Edits to a minibinder against an Erysipelothrix GNAT family N-acetyltransferase

Target N-acetyltransferase, possibly a single domain: MKLERVVYPMIRHATLEDLNILLDLDNDIEYSEMENIIKLERVLVYENEDKLIGWLRYNMFWDHIPFLNKLYILKPYRNKGIGLELMNYWETELRAMGHYLAMTSSLAEESAQHFYRKLEYQDAGSFVLPGENLEIIFVKQLGQV

Starting binder: NEKAEKLLKEAREVYQEARKLRRKLYDEMSKERRKAIDKLVRVLIVLLGGTDDEEELKEALEIAKEIRERIKAPN

All structures and outcomes here are computed predictions, and none has been confirmed by experiment.

Step 1 edits the binder from Y to R at position 26 and E to N at position 56. Y26, in helix 1, rests on target T15 and L16 and hydrogen-bonds to the L16 backbone, while E56 only grazes target K2. The variant ranks worse. It has no reliable placement, perhaps because arginine replaces an aromatic ring poorly beside a leucine.

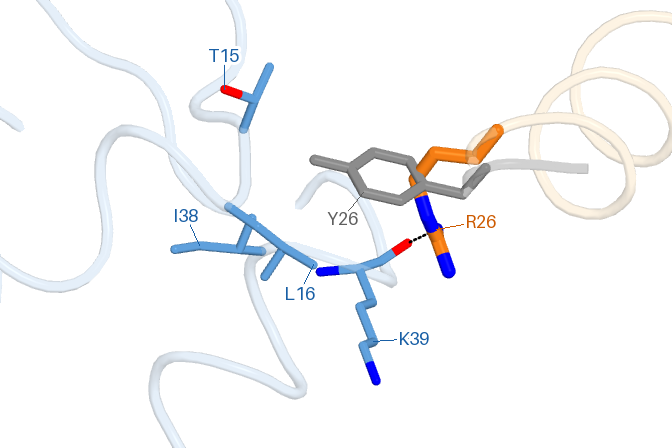
Y to R at position 26 near target T15, L16 and K39, with the old side chain gray, the new one orange and target residues blue. Dashes in these pictures mark polar contacts in a single prediction; the discussion ignores those that don't recur across predictions.

Step 2 changes R to K at position 19 and R to E at position 42. R19 forms a salt bridge with target E41 and touches M97; R42, in helix 2, lies against target V6 and Y89. The pair comes out behind in the prediction. Its binding mode is uncertain, but lysine's shorter reach or the charge reversal could be responsible.

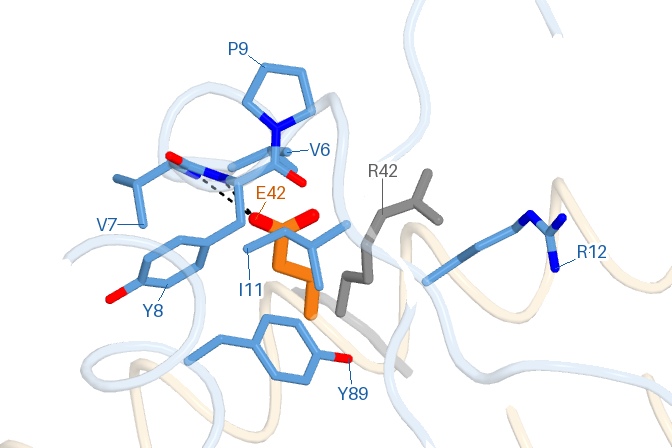
R to E at position 42, with target V6, Y8 and Y89.

Step 3 makes V to I at position 43 and L to Q at position 48. V43 brushes target V6, and L48 sits against target A96. This is predicted to destabilize the complex greatly. No dependable arrangement emerges; a polar amide may be ill suited to a nonpolar contact with alanine.

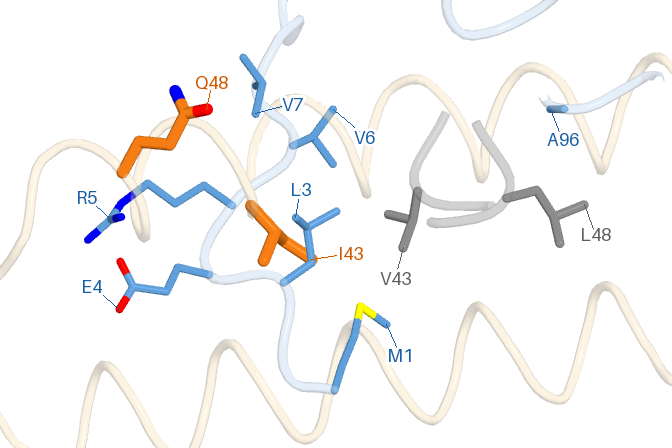
L to Q at position 48 and V to I at position 43, overlaid on the earlier pose, with target V6 and A96.

Step 4 introduces R to L at position 23 and D to E at position 38. R23 leans on target L40, and D38 scarcely reaches target H13. The variant ranks far better and becomes the working design. L23 meets target K39, while E38 lies against target R12 and H13 and hydrogen-bonds to both the side chain and backbone of H13. Binder R19 also gains a salt bridge with target E93. Glutamate's extra methylene plausibly brings the acid within bonding range, and leucine removes a positive charge near a lysine, but neither edit is tested alone.

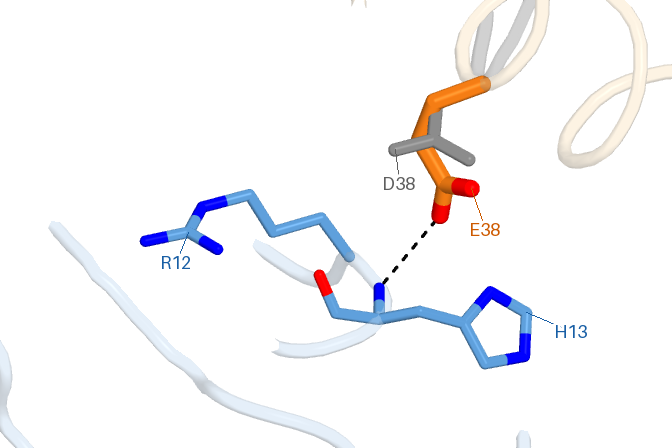
D to E at position 38, with target R12 and H13.

Step 5 tries E to K at position 38 and L to F at position 48, replacing the binder's partners for target H13 and A96, respectively. It underperforms by a wide margin in silico. The model cannot place it reliably. Lysine cannot accept hydrogen bonds and may be repelled by target R12, while phenylalanine may crowd A96.

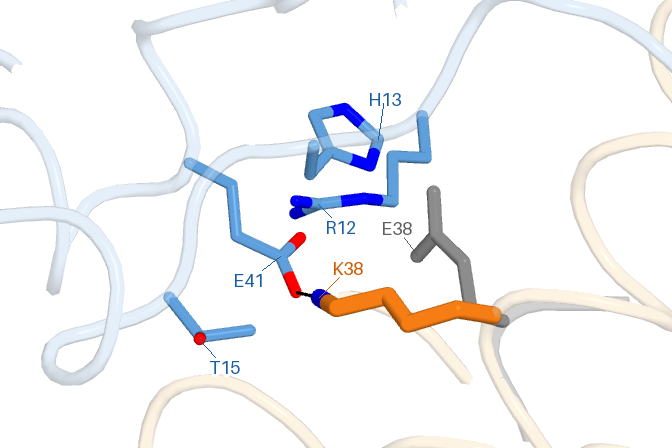
E to K at position 38, with target R12 and H13.

Step 6 changes L to Y at both positions 23 and 48, where the leucines touch target K39 and A96, respectively. The result ranks far worse. With no trustworthy placement, the cause is open, although a second setback with a ring at 48 suggests limited room there.

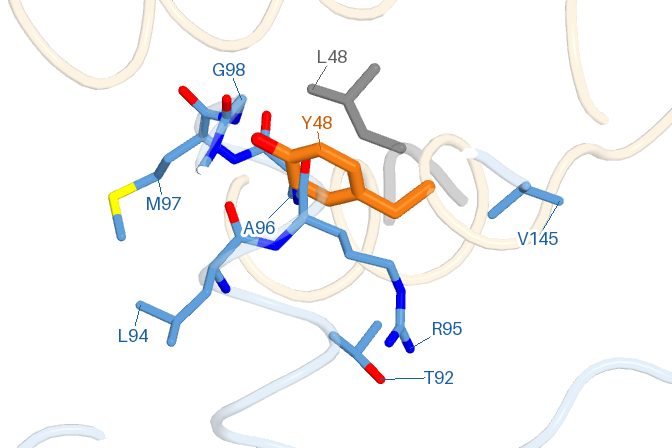
L to Y at position 48, overlaid on the earlier pose, with target T92, R95 and A96.

Step 7 makes R to Q at position 42 and T to Y at position 51. R42 now hydrogen-bonds to the backbone of target Y8 and I11 and touches Y89; T51, in a loop, has no lasting target contact. The variant comes out ahead in the prediction, and both edits enter the working design. Q42 bonds to the backbone of target P9 and I11 and lies against P9 and R12, while Y51 stays unengaged. Binder Y15 gains a hydrogen bond to target E93 as binder R19 loses its bridge there. A neutral amide may suit backbone groups beside a target arginine, though Y51 could contribute indirectly.

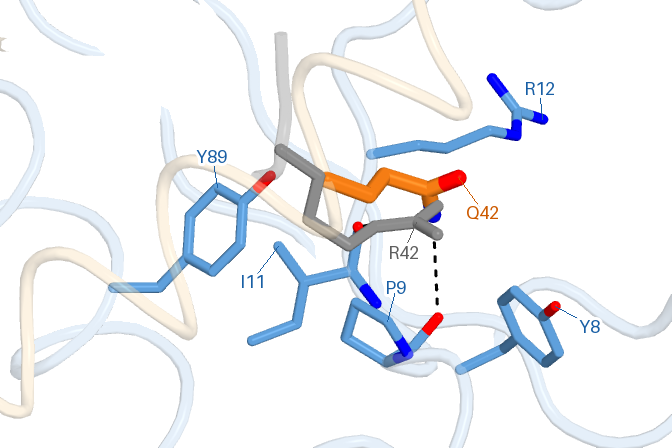
R to Q at position 42, with target P9, I11 and R12.

Step 8 pairs Y to W at position 15 with I to V at position 45. Y15 bonds to target E93, and I45 nestles against target Y89, T92 and E93. These edits are predicted to destabilize the complex substantially. W15 touches target A96 but loses the hydrogen bond, and V45 keeps the same neighbors with a smaller side chain. The missing hydroxyl, looser packing or both may be to blame.

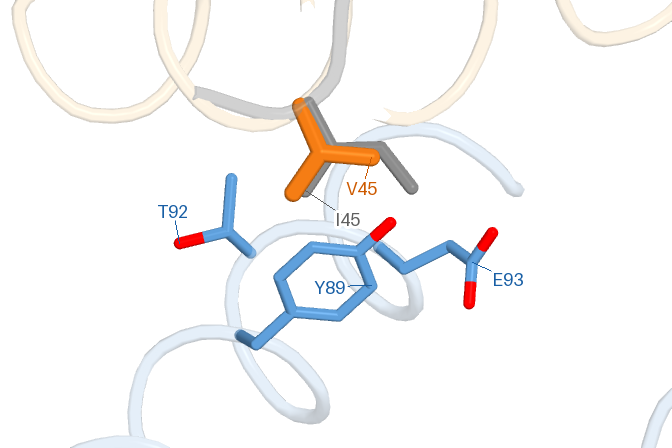
I to V at position 45, with target Y89, T92 and E93.

Step 9 changes V to L at position 43 and G to Y at position 50. V43 contacts target Y8, whereas loop residue G50 has no persistent partner. The variant ranks worse. L43 loses Y8, Y50 merely skims target N88, and binder R19 gives up a hydrogen bond to the target L40 backbone. Leucine's shape may fit less well, or the loop may need glycine's flexibility.

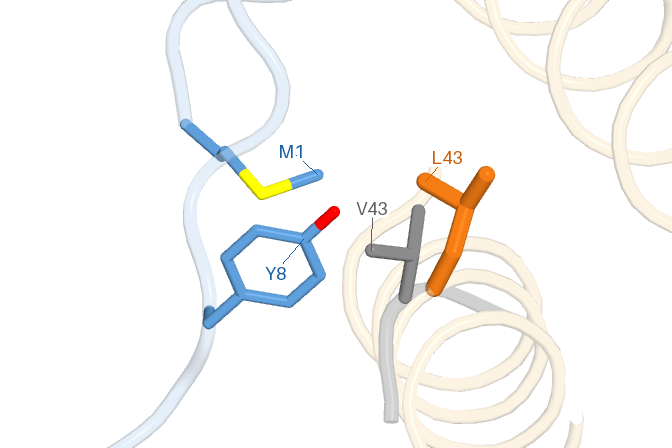
V to L at position 43, with target M1 and Y8.

Step 10 introduces Y to V at position 26 and I to R at position 45. Y26 now spans target L16 and K39, and I45 covers target Y89, T92 and E93. The design comes out far behind in the prediction. Its position on the target is unresolved; valine may be too short, and arginine a poor substitute for compact nonpolar packing.

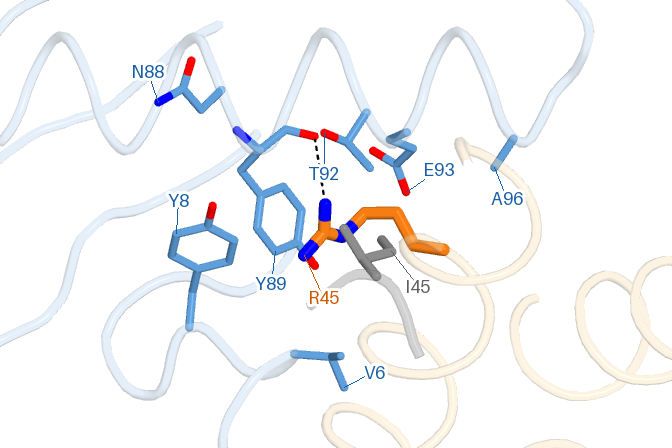
I to R at position 45, with target Y89, T92 and E93.

Step 11 makes R to Q at position 34 and Y to E at position 51. R34 only brushes target T15, and Y51 has no stable target contact. The variant underperforms severely in silico. It yields no reliable placement, and the sparse original contacts do not explain the loss.

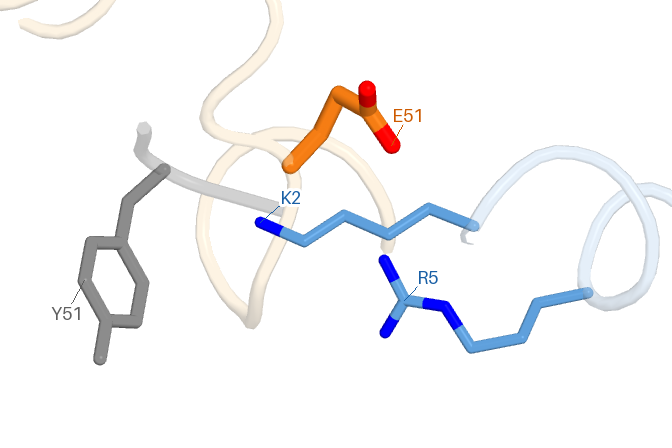
Y to E at position 51, overlaid on the earlier pose, with target K2 and R5.

Step 12 tries R to P at position 19 and E to I at position 38. R19 engages target L40, E41 and M97, while E38 engages target R12 and H13. A large destabilization of the complex is predicted. The geometry is uncertain, but neither new side chain can form hydrogen bonds, and proline probably disrupts helix 1.

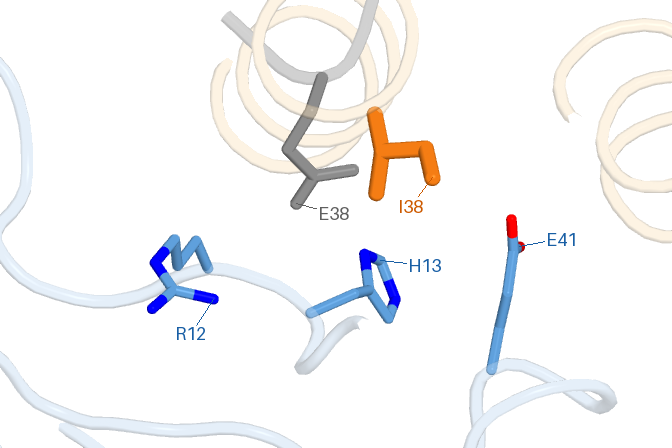
E to I at position 38, overlaid on the earlier pose, with target R12 and H13.

Step 13 changes R to S at position 19 and R to A at position 22. Both arginines form salt bridges with target E41. The pair ranks far worse. No convincing binding mode remains, plausibly because the short, neutral replacements leave E41 without its charged partners.

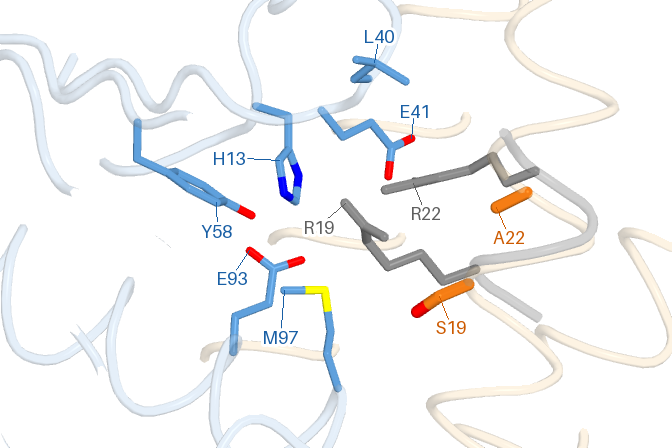
R to S at position 19 and R to A at position 22, overlaid on the earlier pose, with target L40, E41 and M97.

Step 14 combines R to Q at position 19 with Y to P at position 26, replacing the partner of target L40, E41 and M97 and that of target L16 and K39. The prediction puts it far behind. Q19 only grazes target E93, P26 makes no lasting contact, and binder D27 loses its salt bridge with target K39. Lost charge, lost ring packing and a proline-distorted helix could each contribute.

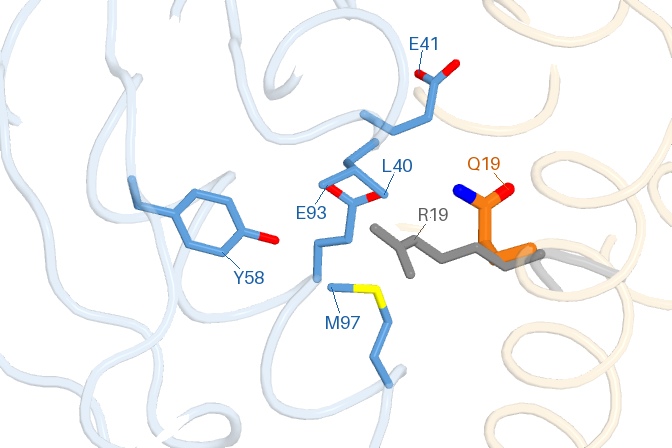
R to Q at position 19, with target L40, E41 and E93.

Step 15 makes R to Y at position 22 and Q to V at position 42. R22 pairs with target E41, and Q42 bonds to the backbone of target P9 and I11. In silico, the variant underperforms heavily. Its placement is unreliable, but tyrosine cannot supply the salt bridge, nor valine the side-chain hydrogen bonds.

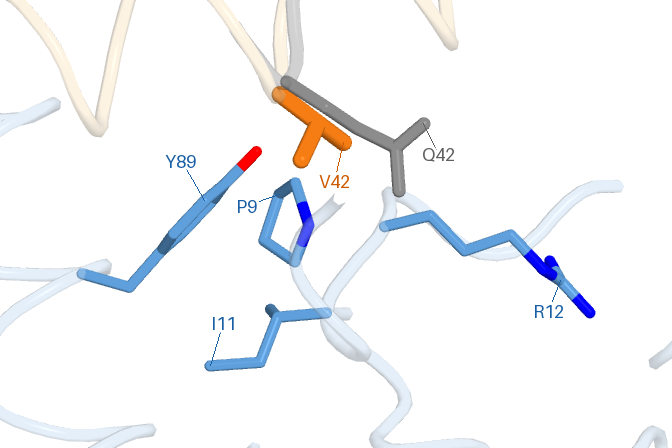
Q to V at position 42, overlaid on the earlier pose, with target P9, I11 and R12.

Step 16 changes D to G at position 27 and E to A at position 56. D27 forms a salt bridge with target K39, while E56, in helix 3, has no regular partner on the target. The ranking is essentially unchanged, and the working design stays as it is. Neither new residue holds a target contact, suggesting that this bridge adds little.

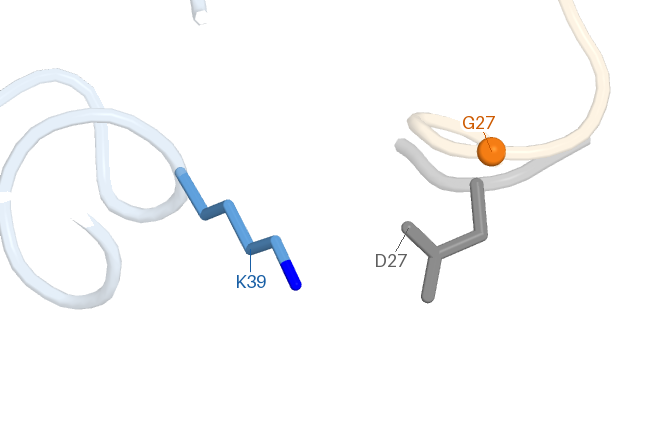
D to G at position 27, with target K39.

Step 17 introduces Y to G at position 26 and I to A at position 45, where the old side chains lie against target L16 and K39 and target Y89, T92 and E93, respectively. The variant ranks far worse. G26 loses those contacts and A45 only skims its neighbors. Binder D27 picks up target L16 and binder Q42 picks up target Y89, apparently too little to replace the lost packing.

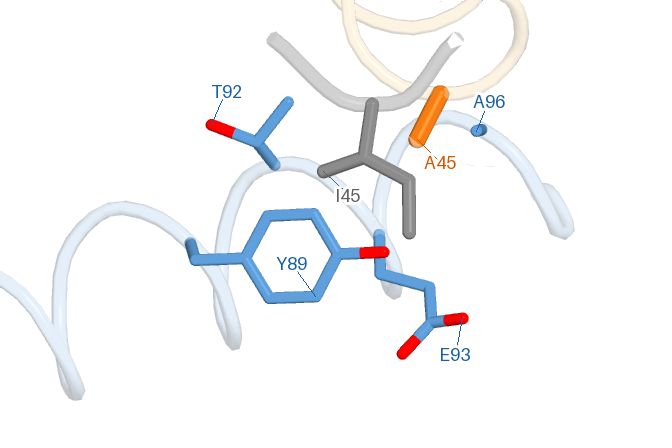
I to A at position 45, with target Y89, T92, E93 and A96.

The best design overall comes from step 7 and carries L23, E38, Q42 and Y51. It ranks far better than the start, and its interface is predicted with confidence.

Final binder: NEKAEKLLKEAREVYQEARKLRLKLYDEMSKERRKAIEKLVQVLIVLLGGYDDEEELKEALEIAKEIRERIKAPN

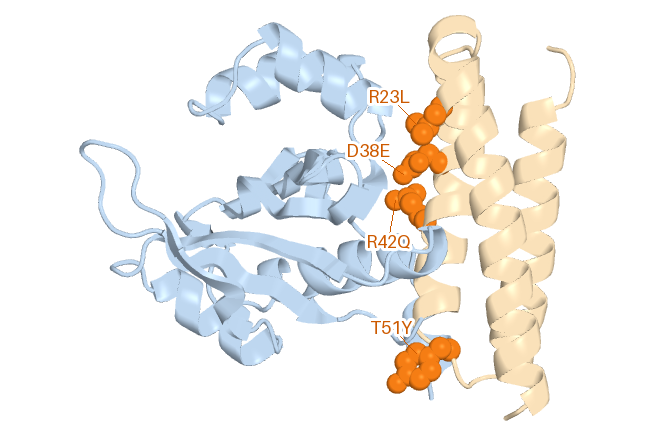
The whole final complex, with the target pale blue, the binder pale orange and side chains that differ from the start as orange spheres.

Because the edits came in pairs, preferences at single positions remain inferences. On binder helix 1, the predictions favor arginines at 19 and 22 for target E41, tyrosine at 15 for a hydrogen bond to target E93, leucine at 23 near target L40 and E41, and an aromatic ring at 26 against target L16 and K39. On helix 2, they favor glutamate at 38 for target R12 and H13, glutamine at 42 for the backbone of target P9 and I11, valine at 43 against target Y8, isoleucine at 45 against target Y89, T92 and E93, and leucine at 48, which meets target A96 in earlier models.

The predictions disfavor prolines in helix 1, losing the positive charges facing target E41, basic or nonpolar residues at 38, smaller or charged side chains at 26 and 45, and aromatic or polar ones at 48. The salt bridge from binder D27 to target K39 appears dispensable.